Reading substitutions in a minibinder against a DUF2442 protein

The target is a bacterial DUF2442 domain-containing protein. Its binding site is mostly helical, bordered by a strand and nearby loops.

Target sequence: MEKVLEAIPMEAYRIRVRLESGLEGIFDMSPYLNGPAFHELKDPVYFKQVRPEGCGITWPHEQDISADTILCDILATQAEGVLSKKSQDR

Starting minibinder, 91 residues: GKIIAIAELEPNGVKITVTFEYDEDNPERRVTVTLPDGSTLEIRVHLVLLPKDGKLYIVIIVRDKDGNTSFFDGIKENDNFVFSLIVIIKN

This is the structural model for those sequences.
């Protein structure tokens, strides 16, 4: 399981994360905020209370996002660029 | 349900084929592969349903004996997964 070493809240509901593997990236919480589990995070003061917890990030009222979700999200964003380059190299 | 995926990967320029079998109730596997030269690759395979798009991904993390880590992402579309090397972190 990948551990989260840093979780730094940023503006616009983004979080800079650093993973145990050395991967660093920006995780955007915006797509999740309208769901019932994460609605409370819309409050910027509460949002800033994010912290790493084991293999994920968490907030005081036990809203959790797994490191695997964070990793997958960051990789999927970068994958769009990689797939485009492979198509050009055919 | 169970998922069978075949990943063709090229970590550090070495081509390998890895076949995975897992189910949604056990979405993480660890595999060690021994190469013909006797060296090993440590492979973690994780199944992730990404909430923002609702798509199923296979994340493959490959660590070689020197500590270099390669990240592959495969997306499930229909009956297939297509894998791409996304990033390498050198030790």
């Amino acid at each position: 399981m990948e551990k989260v070493l840093e979780a730094i809240p940023m503006e616009a509901y983004r979080i800079r994360v650093r993973l145990e593997s050395g991967l660093e990236g920006i995780f955007d919480m915006s797509p999740y905020l309208n769901g019932p589990a994460f609605h409370e995070l819309k409050d910027p003061v509460y949002f800033k209370q994010v912290r790493p917890e084991g293999c994920g990030i968490t907030w005081p009222h036990e809203q959790d996002i797994s490191a695997d979700t964070i990793l997958c999200d960051i990789l999927a964003t970068q994958a769009e660029g990689v797939l485009s380059k492979k198509s050009q190299d055919r | 349900g169970k998922i069978i995926a075949i990943a063709e990967l090229e970590p550090n320029g070495v081509k390998i084929t890895v076949t995975f079998e897992y189910d949604e109730d056990n979405p993480e596997r660890r595999v060690t592969v021994t190469l013909p030269d006797g060296s090993t690759l440590e492979i973690r395979v994780h199944l992730v349903l990404l909430p923002k798009d609702g798509k199923l991904y296979i994340v493959i993390i490959v660590r070689d004996k020197d500590g270099n880590t390669s990240f592959f992402d495969g997306i499930k579309e229909n009956d297939n997964f297509v894998f791409s090397l996304i990033v390498i972190i050198k030790n």

The binder lays several strands against the target helix running from D68 to A79, while one of its loops reaches target P31 and Y32. All structures here, and all judgments of whether binding rises, falls or holds, are computed rather than measured. Each trial alters the current lead, the best design so far, and is compared with it.

The first trial is L50->K, which computationally binds far less favorably than the starting design. Binder L50 sits on a strand against target C72 and D73, and with lysine there the complex cannot be modelled reliably. Although lysine could in principle pair with that aspartate, the position appears to need nonpolar packing more.

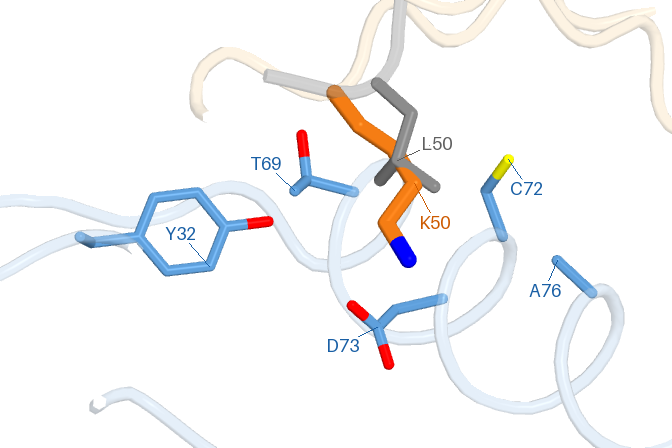
L50->K laid onto the earlier pose, with the old side chain gray, the new one orange, and target Y32, T69, C72, D73 and A76 blue. Throughout, dashed lines are the polar contacts of just the one model drawn; the text goes by what most predictions agree on, which may be fewer bonds.

Next come H46->K and I89->V together, and this variant is predicted to bind better. At binder strand position 46, a hydrogen bond to target D68 becomes a salt bridge, and packing moves from target M1 to L71. The smaller V89 keeps target G22 but lets go of L23. The charge pair is a plausible source of the gain, though neither substitution is tested alone. Both are carried forward.

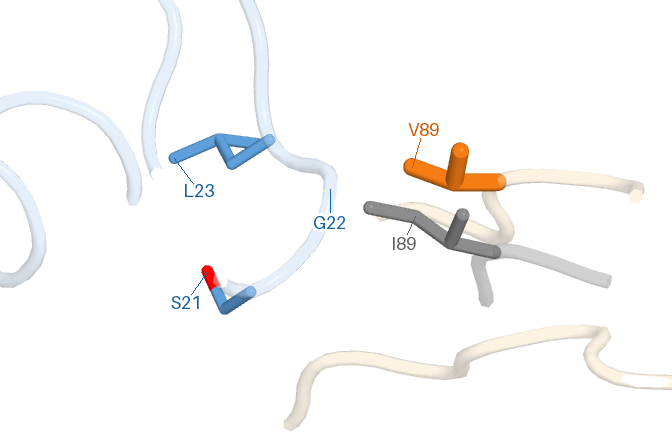
I89->V beside target S21, G22 and L23.

As a result of P51->G, much of the predicted affinity is lost. The binder's loop proline rests against target Y32 and T69, whereas the glycine variant has no dependable placement. Glycine removes the ring and frees the backbone, so both packing and loop shape may suffer.

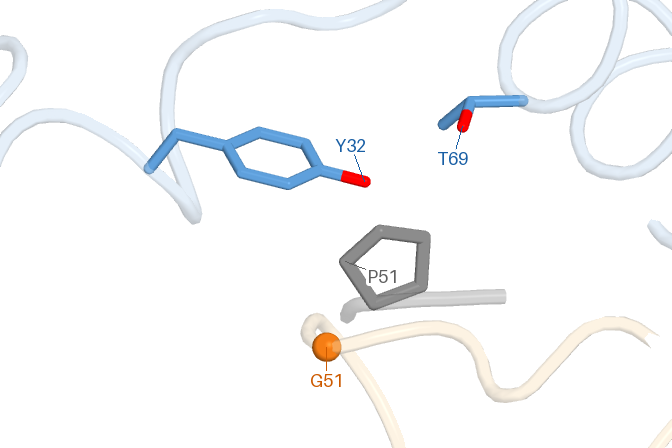
P51->G with target Y32 and T69.

In the modelled complex, P51->I with I61->F is a strongly affinity-reducing change. The proline that meets target Y32 and T69 is again replaced, while a binder strand residue that only grazes target L71 grows larger. No convincing bound arrangement emerges. A need for proline would fit both trials at position 51, but the phenylalanine may also contribute.

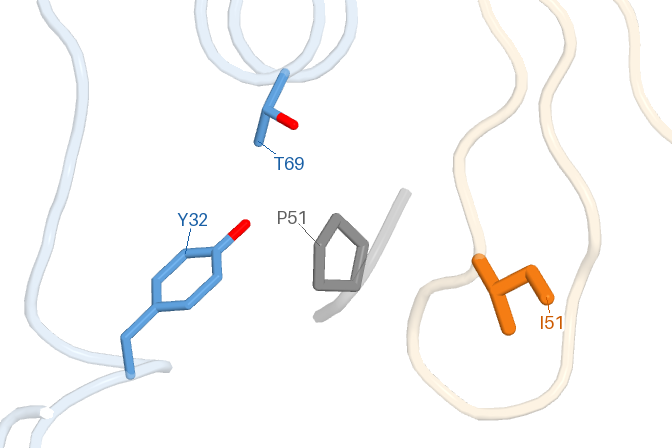
P51->I superimposed on the earlier pose, near target Y32 and T69.

The binder carrying Y57->F is computed to bind far less well than the current lead. Its strand residue Y57 lies against target C72 and A76, and removing just the hydroxyl leaves the binding geometry uncertain. The polar tip may matter, although these packing contacts do not explain so large a loss.

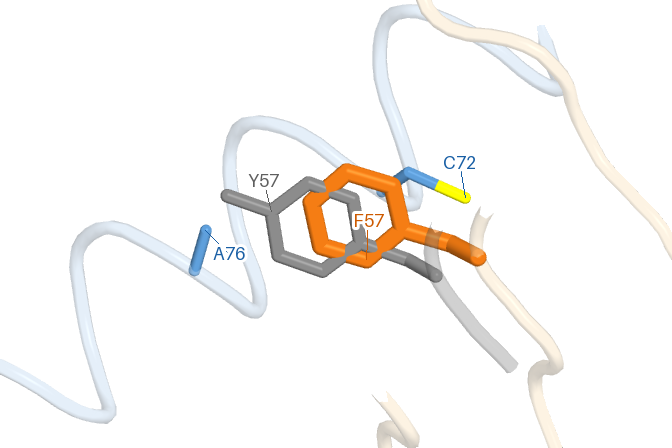
Y57->F next to target C72 and A76.

With L50->N and V59->F, the prediction is much weaker binding. On the binder's strands, N50 keeps target C72 but loses D73, and F59 touches target C72 and L75 as valine did. Binder K52 picks up target F27 and a hydrogen bond to the backbone of D28. A polar residue at 50 may again be costly, though crowding at 59 could also be responsible.

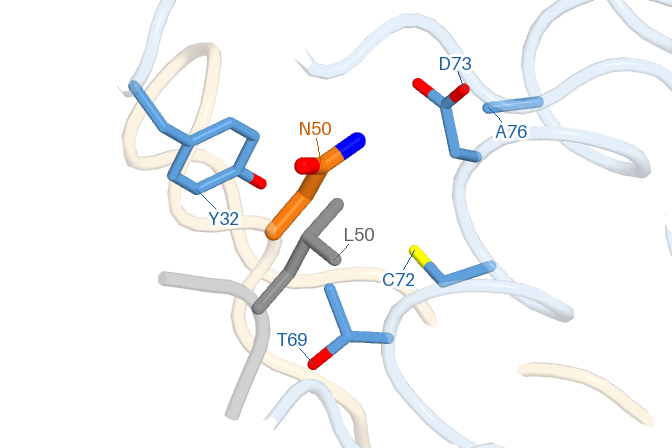
L50->N among target Y32, T69, C72, D73 and A76.

When K52->W and V87->L are made together, computed affinity falls. The binder's loop lysine touches target P31 and Y32 and forms a salt bridge with target D73. Tryptophan gives up P31 and D73, hydrogen bonds to Y32 and reaches target F38 and T69. Binder L87, on a strand, settles against target L23, which valine only brushed. The whole binder shifts, its L50 gaining target T69 and its P51 losing target Y32. That rearrangement may outweigh the new contacts, but it cannot be assigned to either substitution.

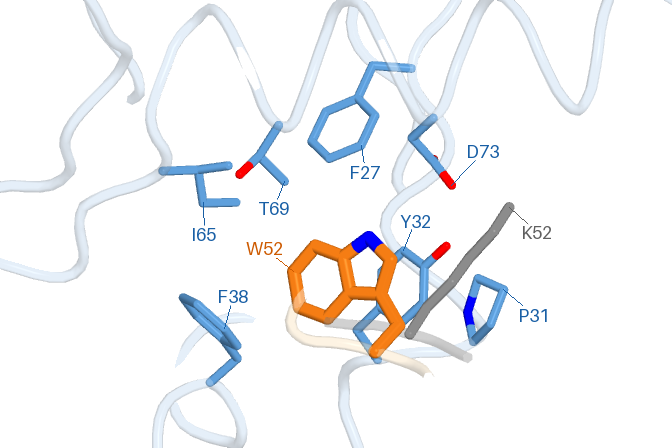
K52->W with target residues including P31, Y32, F38, T69 and D73.

The pairing of I86->W and V89->H is predicted to reduce affinity sharply. Both lie on the binder's last strand, I86 against target L75, Q78 and A79, and V89 against target G22. The variant cannot be placed with confidence. Perhaps these spots have no room for rings, though either substitution could account for the loss.

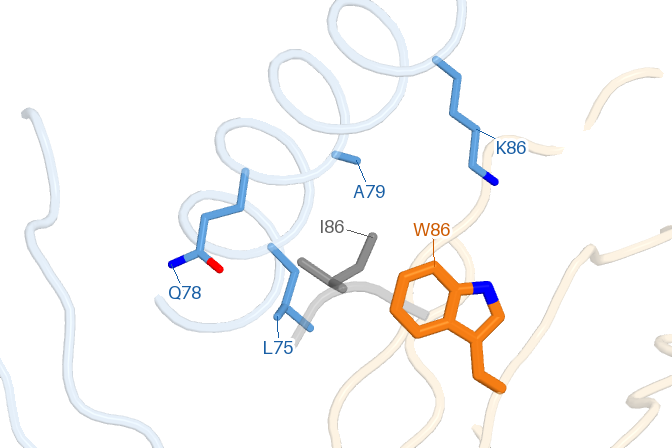
I86->W overlaid on the earlier pose, with target L75, Q78, A79 and K86.

Computationally, F71->N compares very unfavorably with the current lead. From its strand, binder F71 spans target S21, L23, L71 and L75, while the asparagine variant yields no trustworthy complex. A small polar amide is probably a poor cover for this leucine-rich patch.

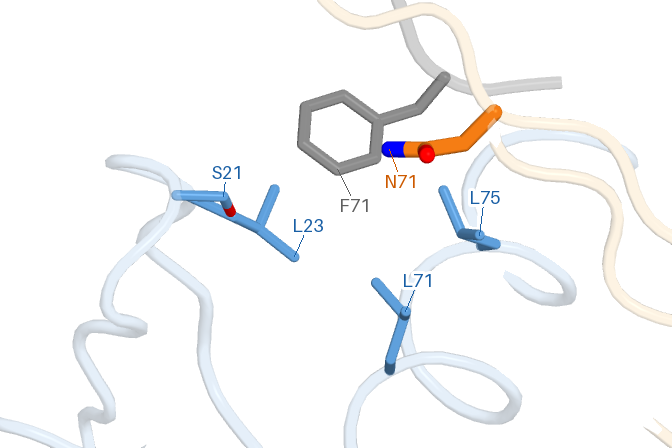
F71->N facing target S21, L23, L71 and L75.

As for the binder's D73->L variant, it is predicted to bind far better. The aspartate on this strand touches target L75, and leucine keeps that contact while adding target A76. The likely benefit is that a charge, costly to shield from water, gives way to a side chain matching the nonpolar helix face. This variant becomes the current lead.

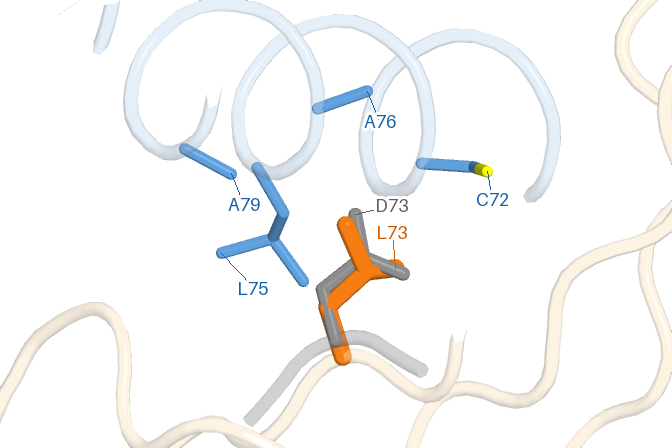
Binder D73->L with target C72, L75, A76 and A79.

Following Y57->I, modelled affinity drops. Isoleucine holds on to target C72 but not A76, and binder V59 loses its contact with target L71. A short, branched side chain seems unable to stand in for tyrosine's reach and polar end.

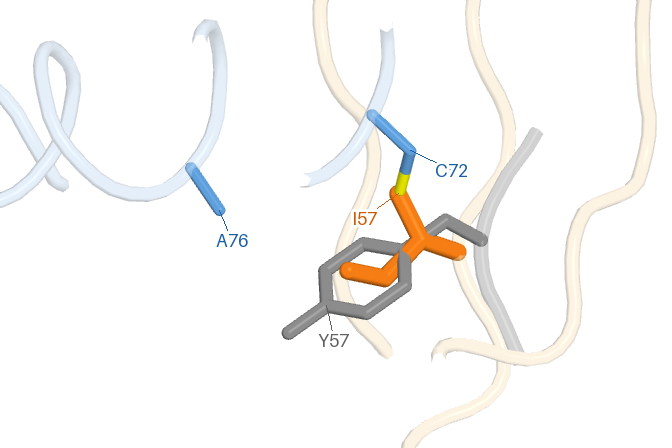
Y57->I beside target C72 and A76.

At the same position, Y57->R is roughly affinity-neutral in the prediction. Arginine also touches target C72 without A76, so losing A76 cannot by itself explain the isoleucine result. A long side chain with a polar end would fit everything tried here, bearing in mind that phenylalanine was tested on an earlier lead. Tyrosine stays.

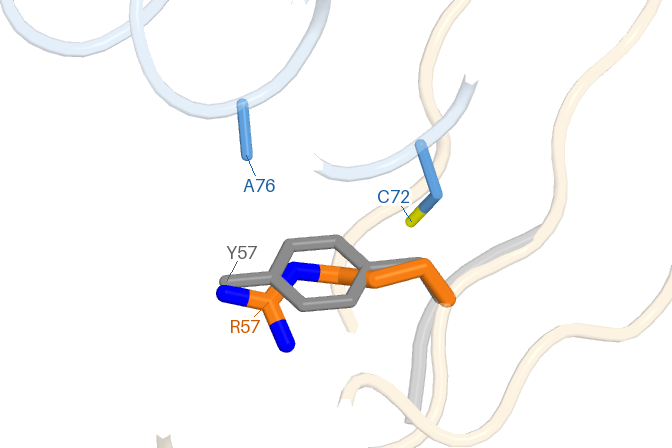
Y57->R beside target C72 and A76.

The binder carrying P11->V is computed to bind more favorably than the current lead. Neither residue at this position on the binder's first strand makes a lasting contact with the target, so contacts do not explain the gain. Valine suits strands and restores the backbone hydrogen bond donor that proline lacks, which may steady the fold. The substitution is kept.

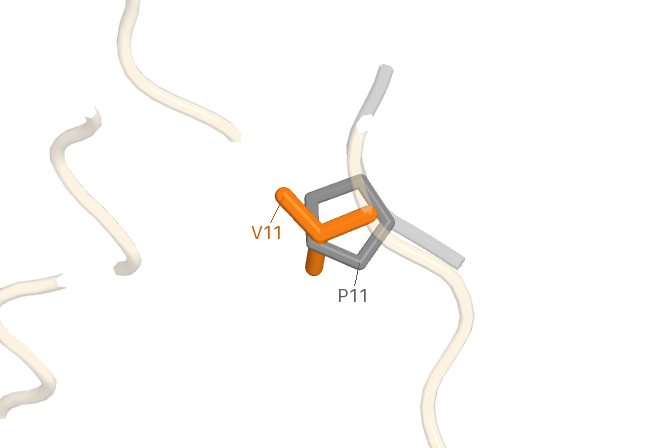
P11->V, with no target residue near enough to be drawn.

For K52->R, the expectation is about the same binding. Arginine preserves the loop's contacts with target P31, Y32 and D73, including the salt bridge, and adds a salt bridge to target E80 and a hydrogen bond to T77. Such polar links may only repay the cost of displacing water and ordering a flexible side chain. The current lead keeps lysine.

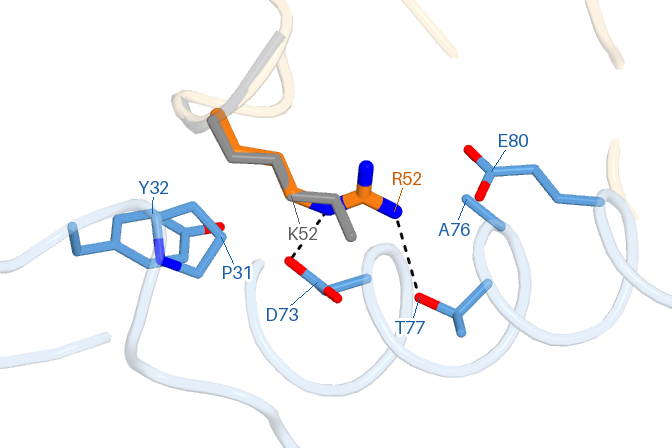
K52->R with target P31, Y32, D73, A76, T77 and E80.

As a result of K46->R and L73->F, predicted affinity falls steeply. Binder R46 retains the salt bridge to target D68 but loses target L71. Binder F73 adds target C72 and A79 to L75 and A76, while binder Y57 loses target A76. The ring may be crowding the tyrosine, but its effect cannot be separated from that of the arginine.

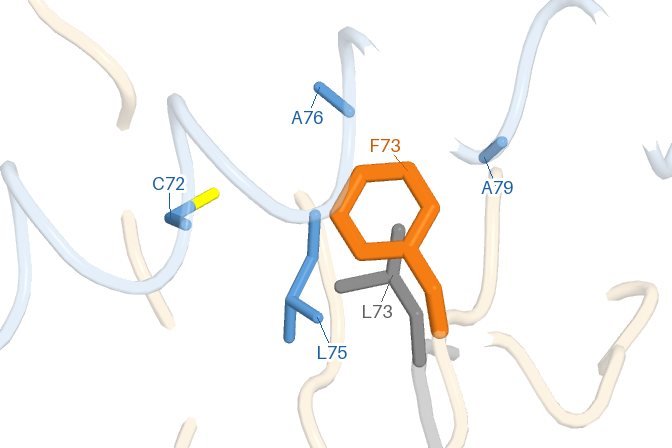
L73->F against target C72, L75, A76 and A79.

In the modelled complex, K52->V is an approximately affinity-neutral change. Valine still meets target P31 and Y32 but forms no salt bridge with target D73. Since lysine, arginine and valine fare alike, their shared packing appears to matter more than charge. The current lead is unchanged.

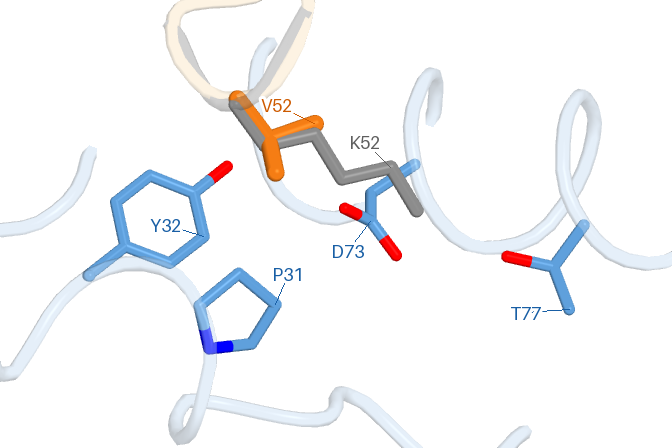
K52->V near target P31, Y32, D73 and T77.

The best design of the series carries P11->V, H46->K, D73->L and I89->V. It is predicted to bind far better than the start, with a confidently modelled interface.

Final sequence: GKIIAIAELEVNGVKITVTFEYDEDNPERRVTVTLPDGSTLEIRVKLVLLPKDGKLYIVIIVRDKDGNTSFFLGIKENDNFVFSLIVIVKN

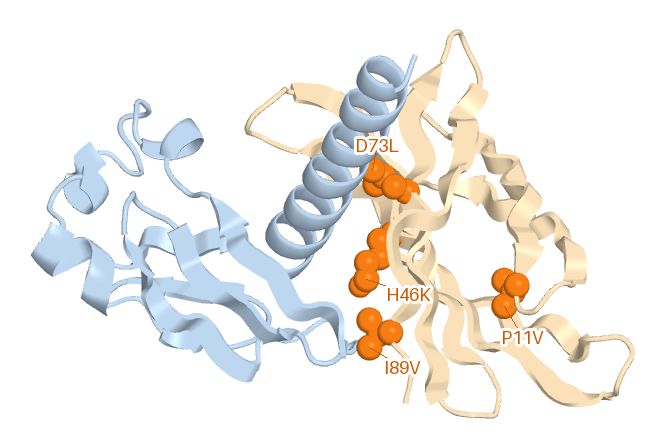
The final complex, with the target pale blue, the binder pale orange and side chains that differ from the start as orange spheres.

For this target, the predictions favor a largely nonpolar sheet covering the helix around target L71, C72, L75 and A76. Binder V48, L50, V59, F71, L73 and I86 supply that surface, and single substitutions most directly support leucine at 50 and 73 and phenylalanine at 71. Around it, they favor proline at binder position 51, a long side chain with a polar tip at 57, and a residue at 52 that packs against target P31 and Y32, charged or not. Lysine at 46, paired with target D68, is favored in combination with valine at 89, and valine at 11 helps from outside the interface.

The predictions argue against charged or small polar residues in the nonpolar center, against replacing binder P51, and against phenylalanine or isoleucine at 57. Every variant that puts an aromatic ring in place of a nonaromatic side chain also fares worse, though always alongside another substitution, so added bulk deserves caution even when it brings new contacts.